The target was the bacterial small ribosomal subunit protein bS20, which binds 16S ribosomal RNA. The site was an almost entirely helical surface bearing both nonpolar and charged side chains, and the binder was a 116-residue nanobody.

Target sequence: MANHASALKRHRQSQKRRDRNRAIKSSIRTAIKGAKADIEEGKLAEAKESLRVAERMLAKAASKGVVPKRAARRNVSRLAKKFNSMTKKTKK

Starting nanobody: QLQLVESGGGLVQAGGSMRLSCAASGSISNRLRGWHRQAPGKQRELVAAIHGGLEVEDDSVKGRFTISRDNTKNTVYLQMNSLKVEDTAVYYCARKRFGKNKGDYWGQGTQVTVSS

Predicted starting complex, target first:
């Protein structure tokens, strides 16, 4: 009986942590998707803004320990490469 | 139809504080909400944004400005502390939809003037 109550508490705490992390990861996925879409559509000013938002959200999530710092850097690098490739086509 | 209304702008002395509010009317999507500003002769720039429990701010205002929201009032706030003359700009509230090309909404803007 005592072990059952402790198991229920651990379950509730684990579920809260999963829900919070899931919400943060969903926000990051949305920001990355948005930045990619703006880049692919050639909207230079919007893409620059969306990229900056995605970069800061990835950094914040890494700081909170929700995503590994290496994964955050990788996603930022991929977005920056995509943005730079687009700017070579449109700015010139 | 969605409308975004900024309030709280005005004249303030350097070092002072000011709080901007952005109330939304109509339906709201689960998208990024944020504050942007445009100084004379410059392009509009991101100041702060909030989405899904994450708050981010531009380095130029980090530690001085705080974005927050009250979902029961459908309102986003920008608390501005330690104001500098370079913070003088028109501040716009925005709701942005990523990946759809359409549905970005902007308020009319509120002037913030910081005097020395």
């Amino acid at each position: 009986m005592a072990n059952h109550a402790s198991a229920l508490k651990r379950h509730r705490q684990s579920q809260k942590r999963r829900d919070r992390n899931r919400a943060i990861k969903s926000s990051i996925r949305t920001a990355i998707k948005g930045a990619k879409a703006d880049i692919e559509e050639g909207k230079l000013a919007e893409a620059k803004e969306s990229l900056r938002v995605a970069e800061r959200m990835l950094a914040k999530a890494a700081s909170k320990g929700v995503v590994p710092k290496r994964a955050a850097r990788r996603n930022v690098s991929r977005l920056a490469k995509k943005f730079n490739s687009m700017t070579k086509k449109t700015k010139k | 139809q969605l409308q975004l209304v900024e309030s709280g702008g005005g004249l303030v002395q350097a070092g002072g504080s000011m709080r901007l509010s952005c109330a939304a009317s109509g339906s709201i999507s689960n998208r990024l909400r944020g504050w942007h500003r445009q100084a004379p002769g410059k392009q509009r720039e991101l100041v702060a944004a909030i989405h899904g429990g994450l708050e981010v701010e531009d380095d130029s205002v980090k530690g001085r400005f705080t974005i927050s929201r009250d979902n029961t009032k459908n309102t986003v706030y920008l608390q501005m502390n330690s104001l500098k003359v370079e913070d003088t700009a028109v501040y716009y509230c925005a709701r942005k939809r990523f990946g759809k090309n359409k549905g970005d909404y902007w308020g009319q803007g509120t002037q913030v003037t910081v005097s020395s």

Residues are numbered sequentially along each chain, not by an antibody scheme, and belong to the binder unless marked as the target's. Every structure, and every gain, loss or lack of change described here, was a computational estimate rather than a measurement. Each round was compared with its parent, the best design up to that point.

Round 1 tested Leu54Val + Phe98Tyr. Leu54 in CDR2 lay against target Ile24, Met57, Lys60 and Lys64, and Phe98 in CDR3 against target Thr30 and Gly34. Predicted binding was essentially unchanged, and the pair was dropped. The shorter valine lost both lysines, while tyrosine met target Gly34, Glu49 and Ser50. Losses and gains may have cancelled.

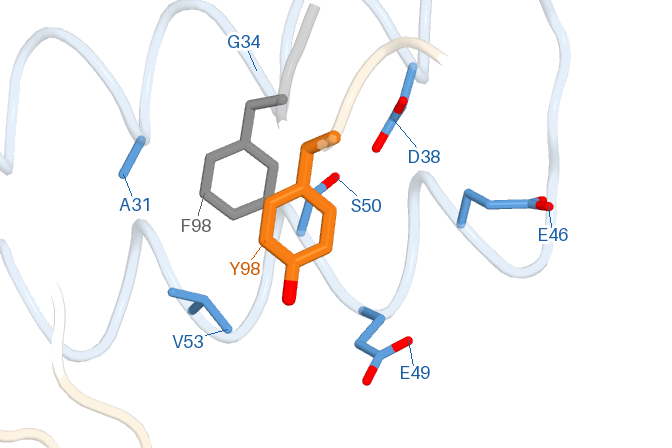
Phe98Tyr near target Gly34, Glu49 and Ser50, with the old side chain gray, the new one orange and target residues blue. Dashes in these pictures mark polar contacts in a single prediction; the text follows the consensus of the predictions, so the two can differ.

Round 2 made Leu32Val in CDR1, where leucine rested on target Val53. The predicted effect was neutral, so leucine stayed. Valine only grazed the target, but framework Leu46 picked up target Val53, perhaps compensating.

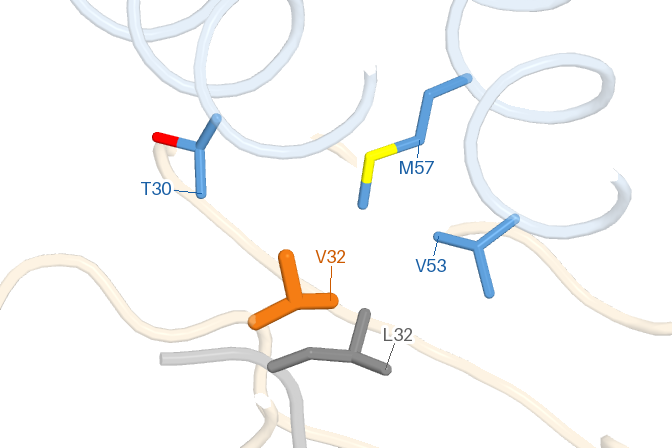
Leu32Val beside target Thr30, Val53 and Met57.

Round 3 introduced Gly53Pro at a CDR2 glycine with no stable target contact. Predicted binding was greatly improved, and this became the parent. Proline settled against target Ala23 and Ile24, and His51 gained a hydrogen bond to target Ser27, although those from His36 and Gly52 were lost. The ring probably supplied a compact nonpolar contact while restraining the loop.

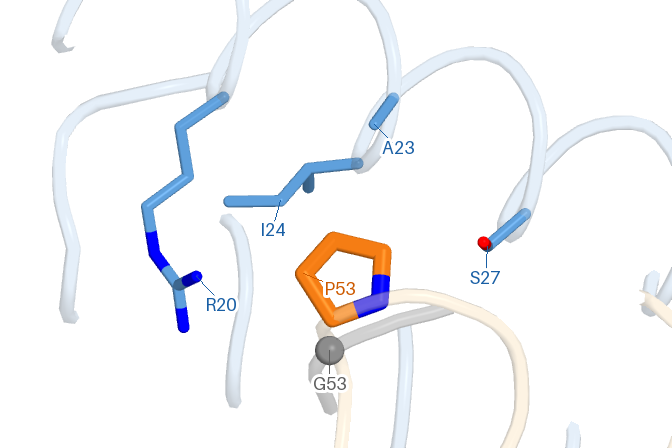
Gly53Pro with target Arg20, Ala23, Ile24 and Ser27.

In round 4, Val56Gly removed a CDR2 side chain that touched target Arg56, Met57 and Lys60. The mutation was predicted to impair binding severely and was discarded. The complex could not be modelled with confidence, so lost packing and a looser backbone are only plausible explanations.

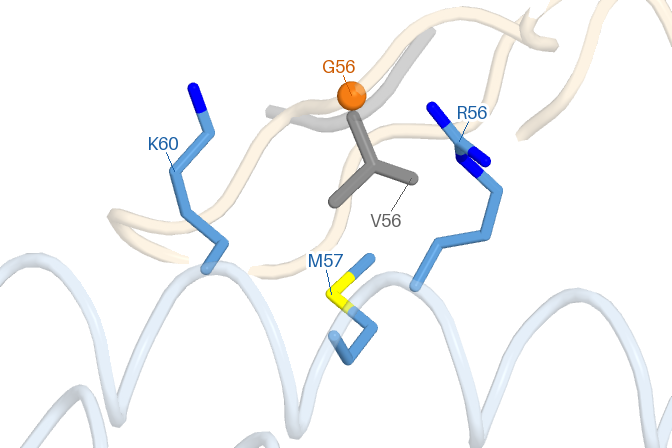
Val56Gly with target Arg56, Met57 and Lys60.

Round 5 tried Lys100Arg in CDR3, where the lysine's backbone hydrogen-bonded to target Glu41. Expected affinity was about the same, and the parent was retained. Arginine made only marginal contact with that glutamate. Keeping the positive charge may have made the exchange easy to tolerate.

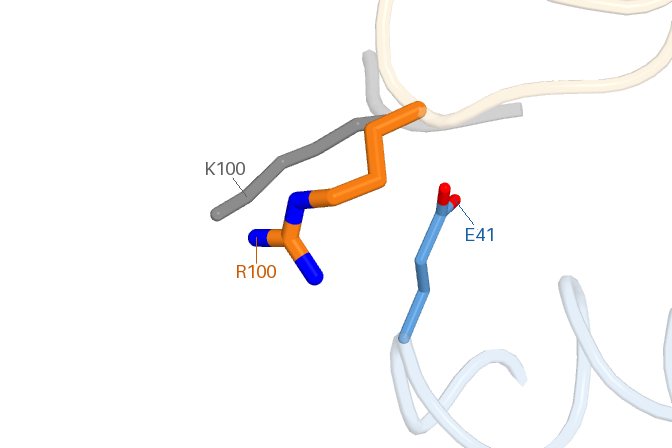
Lys100Arg near target Glu41.

Round 6 tested His51Asn. This CDR2 histidine bonded to target Ser27 through both backbone and side chain, and also contacted target Thr30 and Met57. Predicted binding was reduced, so histidine remained. Asparagine still bonded to the serine but no longer reached the threonine, and two CDR3 backbone bonds disappeared. Its small polar amide may have suited this surface less well, though the contacts did not single out a cause.

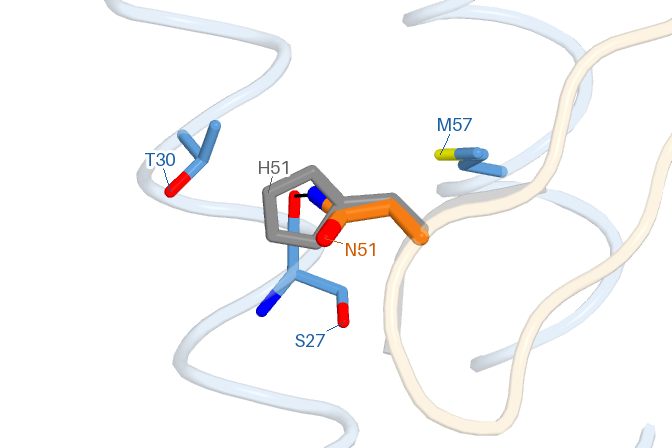
His51Asn with target Ser27, Thr30 and Met57.

Round 7 made Asp58Thr at a CDR2 residue salt-bridged to target Arg52. Predicted binding held steady, and the mutation was not kept. Threonine lost the bridge and merely brushed target Arg56, suggesting that this ion pair contributed little.

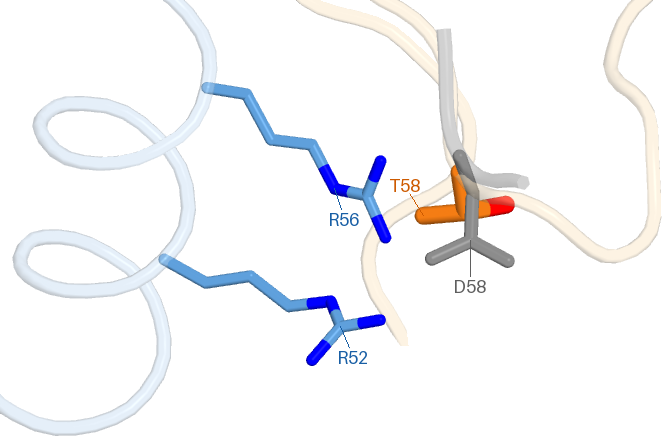
Asp58Thr near target Arg52 and Arg56.

Round 8 combined His51Thr + Phe98Leu, replacing the histidine on target Ser27, Thr30 and Met57 and the phenylalanine on target Thr30 and Gly34. The predicted effect was neutral, and neither was carried forward. Thr51 kept the backbone bond to target Ser27 and contact with target Met57, while Leu98 met target Lys33. Neither ring appeared indispensable, although one mutation could have masked the other.

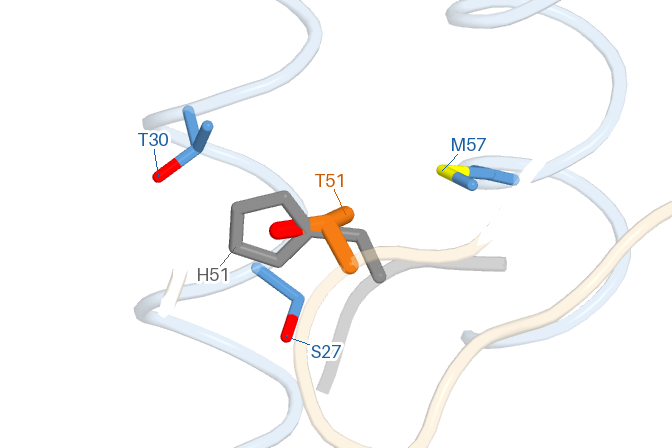
His51Thr with target Ser27, Thr30 and Met57.

Round 9 put Val56Gln at the valine lying on target Arg56, Met57 and Lys60. It was expected to reduce affinity sharply and was set aside. No reliable binding geometry emerged. A longer, polar side chain was probably a poor match for methionine and the aliphatic stems of the two basic residues.

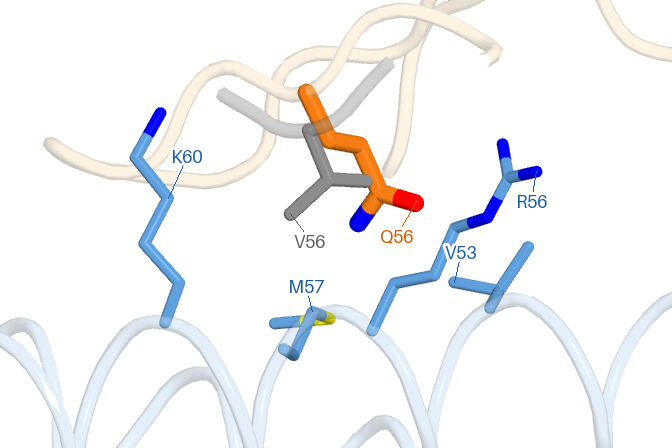
Val56Gln with target Val53, Arg56, Met57 and Lys60.

Round 10 tested Ile50Trp in CDR2, where isoleucine only skimmed target Met57. The predicted effect was negative, and the parent stood. Tryptophan made the same faint contact, so the interface contacts did not explain the loss.

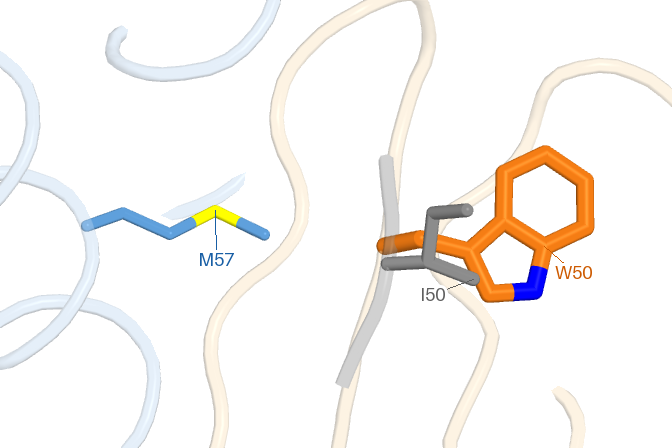
Ile50Trp near target Met57.

In round 11, Pro53Trp replaced the proline resting on target Ala23 and Ile24. Predicted binding fell steeply, and proline was retained. Tryptophan contacted target Arg20 and Ile24, while neighbouring Leu54 lost target Ser27. Extra bulk and the loss of proline's restraint probably disturbed the loop's fit.

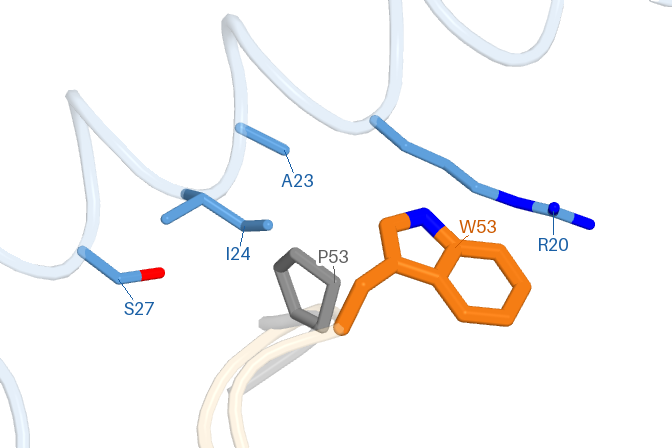
Pro53Trp with target Arg20, Ala23, Ile24 and Ser27.

Round 12 made Asp104Asn in CDR3, where aspartate lightly touched target Glu46. This was predicted to improve binding and was adopted. Asparagine's own contact remained slight, but framework His36, Gln43 and Leu46 gained contacts with target Glu49, Lys48 and Arg52, respectively. Removing a negative charge beside a glutamate likely eased repulsion.

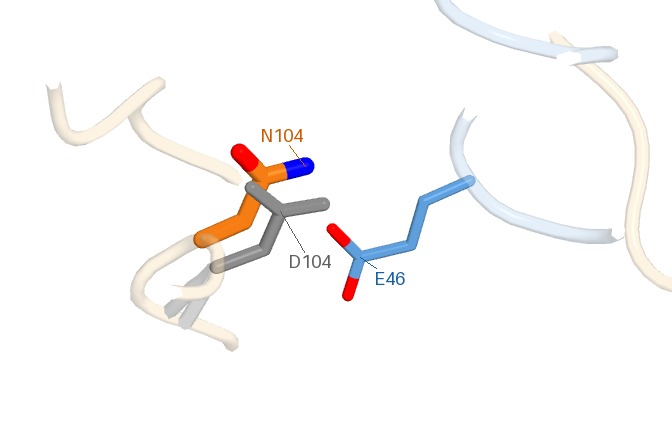
Asp104Asn beside target Glu46.

Round 13 tried Asn101Arg at a CDR3 residue whose backbone bonded to target Glu41. Predicted binding was improved, making this the new parent. Arginine had no persistent partner, but Asn104 gained hydrogen bonds to target Asp38 and Glu46, and Trp106 to target Glu46. The benefit may have been indirect, through loop shape or longer-range attraction to this acidic patch.

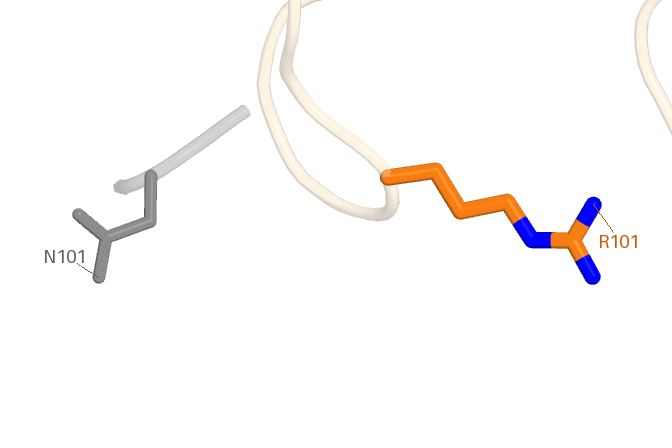
Asn101Arg, with the old binder laid onto the new pose and no target residue close enough to draw.

Round 14 tested Pro53Leu at the contact with target Ala23 and Ile24. The predicted effect was strongly negative, and the mutation was rejected. Leucine touched target Arg20 and Ala23, while Gln43, Arg44 and Asn104 each lost a contact elsewhere. Together with the tryptophan result, this suggested that proline's shape and rigidity mattered more than hydrophobicity alone.

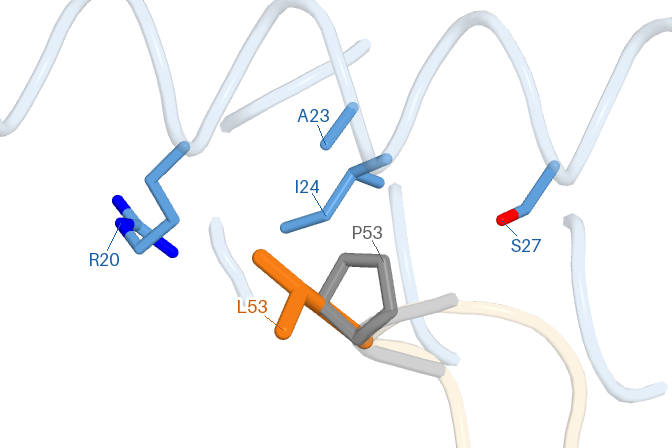
Pro53Leu with target Arg20, Ala23, Ile24 and Ser27.

Round 15 made Ala49Val in CDR2, where alanine sat against target Val53. Predicted binding was much reduced, so alanine stayed. Valine kept that contact, but Leu32 lost its own with the same residue, and Gln43 and Arg44 lost contacts with target Lys48 and Glu49. The space was probably too tight for a branched side chain.

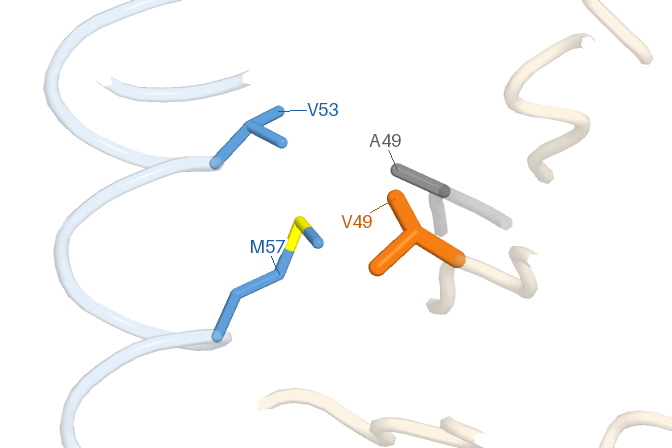
Ala49Val with target Val53 and Met57.

Round 16 combined Ser29Arg + Gly52Arg. Ser29 in CDR1 had no regular target contact, and Gly52 in CDR2 scarcely reached target Ser27. The pair was expected to enhance affinity and was carried forward. Binder Arg52 formed a backbone hydrogen bond to target Ser27, Arg29 found no steady partner, and Glu57 lost a backbone bond to target Arg56. A better-seated CDR2 may have helped, but neither mutation was tested alone.

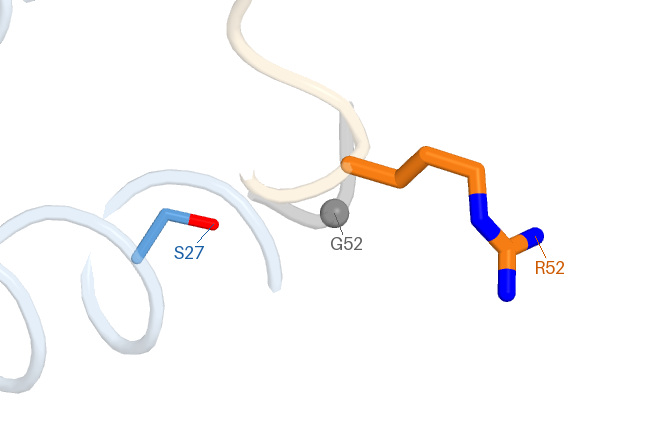
Gly52Arg beside target Ser27.

Round 17 tested Leu54Asn + Val56Ile. Leu54 spanned target Ile24, Ser27, Met57, Lys60 and Lys64, and Val56 touched target Arg56, Met57 and Lys60. The pair was predicted to impair binding greatly and was dropped. Asn54 bonded to target Ser27 but kept only the methionine for packing, Ile56 lost the lysine, and binder His51 and Arg52 lost their bonds to the serine. Reduced packing and rearranged hydrogen bonds were the likely costs, though they could not be divided between the mutations.

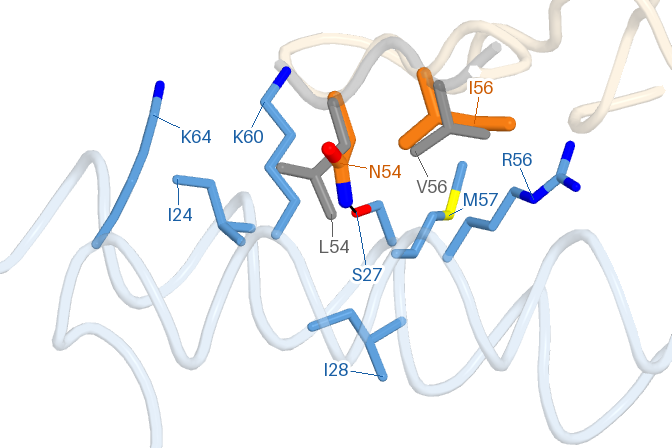
Leu54Asn + Val56Ile among target Ile24, Ser27, Arg56, Met57, Lys60 and Lys64.

The best design came from round 16 and carried Ser29Arg + Gly52Arg + Gly53Pro + Asn101Arg + Asp104Asn. Its predicted binding was far better than the starting nanobody's, and its interface was modelled with confidence.

Final nanobody: QLQLVESGGGLVQAGGSMRLSCAASGSIRNRLRGWHRQAPGKQRELVAAIHRPLEVEDDSVKGRFTISRDNTKNTVYLQMNSLKVEDTAVYYCARKRFGKRKGNYWGQGTQVTVSS

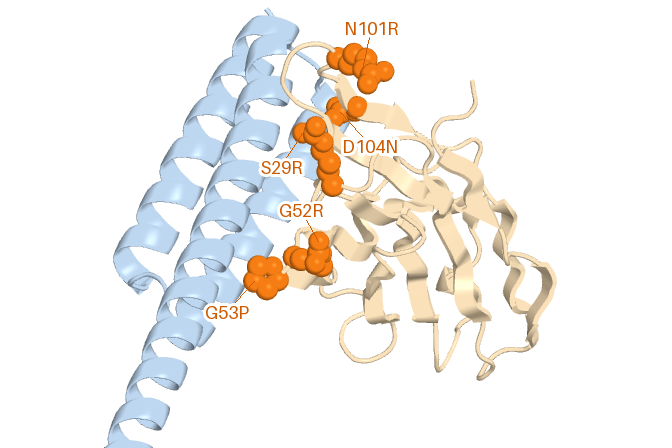
The final complex, with the target pale blue, the binder pale orange and side chains that differ from the start as orange spheres.

Overall, the predictions favored a closely fitted, nonpolar CDR2: proline at 53 against target Ala23 and Ile24, valine at 56 on target Arg56, Met57 and Lys60, and a small alanine at 49 against target Val53. Leucine at 54 bridged target Ile24 and Met57, though it was only varied in pairs. His51 and the backbone of binder Arg52 supplied hydrogen bonds to target Ser27.

Toward the acidic patch of target Asp38, Glu41 and Glu46, the predictions favored a more positive CDR3, with neutral asparagine at 104 and arginine at 101. Framework residues extended the interface around target Lys48 and Glu49. The substitutions tried at binder positions 32, 58, 98 and 100 were tolerated, those at 98 only as parts of pairs. The predictions argued against an acid at 104, added bulk at 49, 50 or 53, asparagine at 51, glycine or glutamine at 56, and asparagine at 54 combined with isoleucine at 56.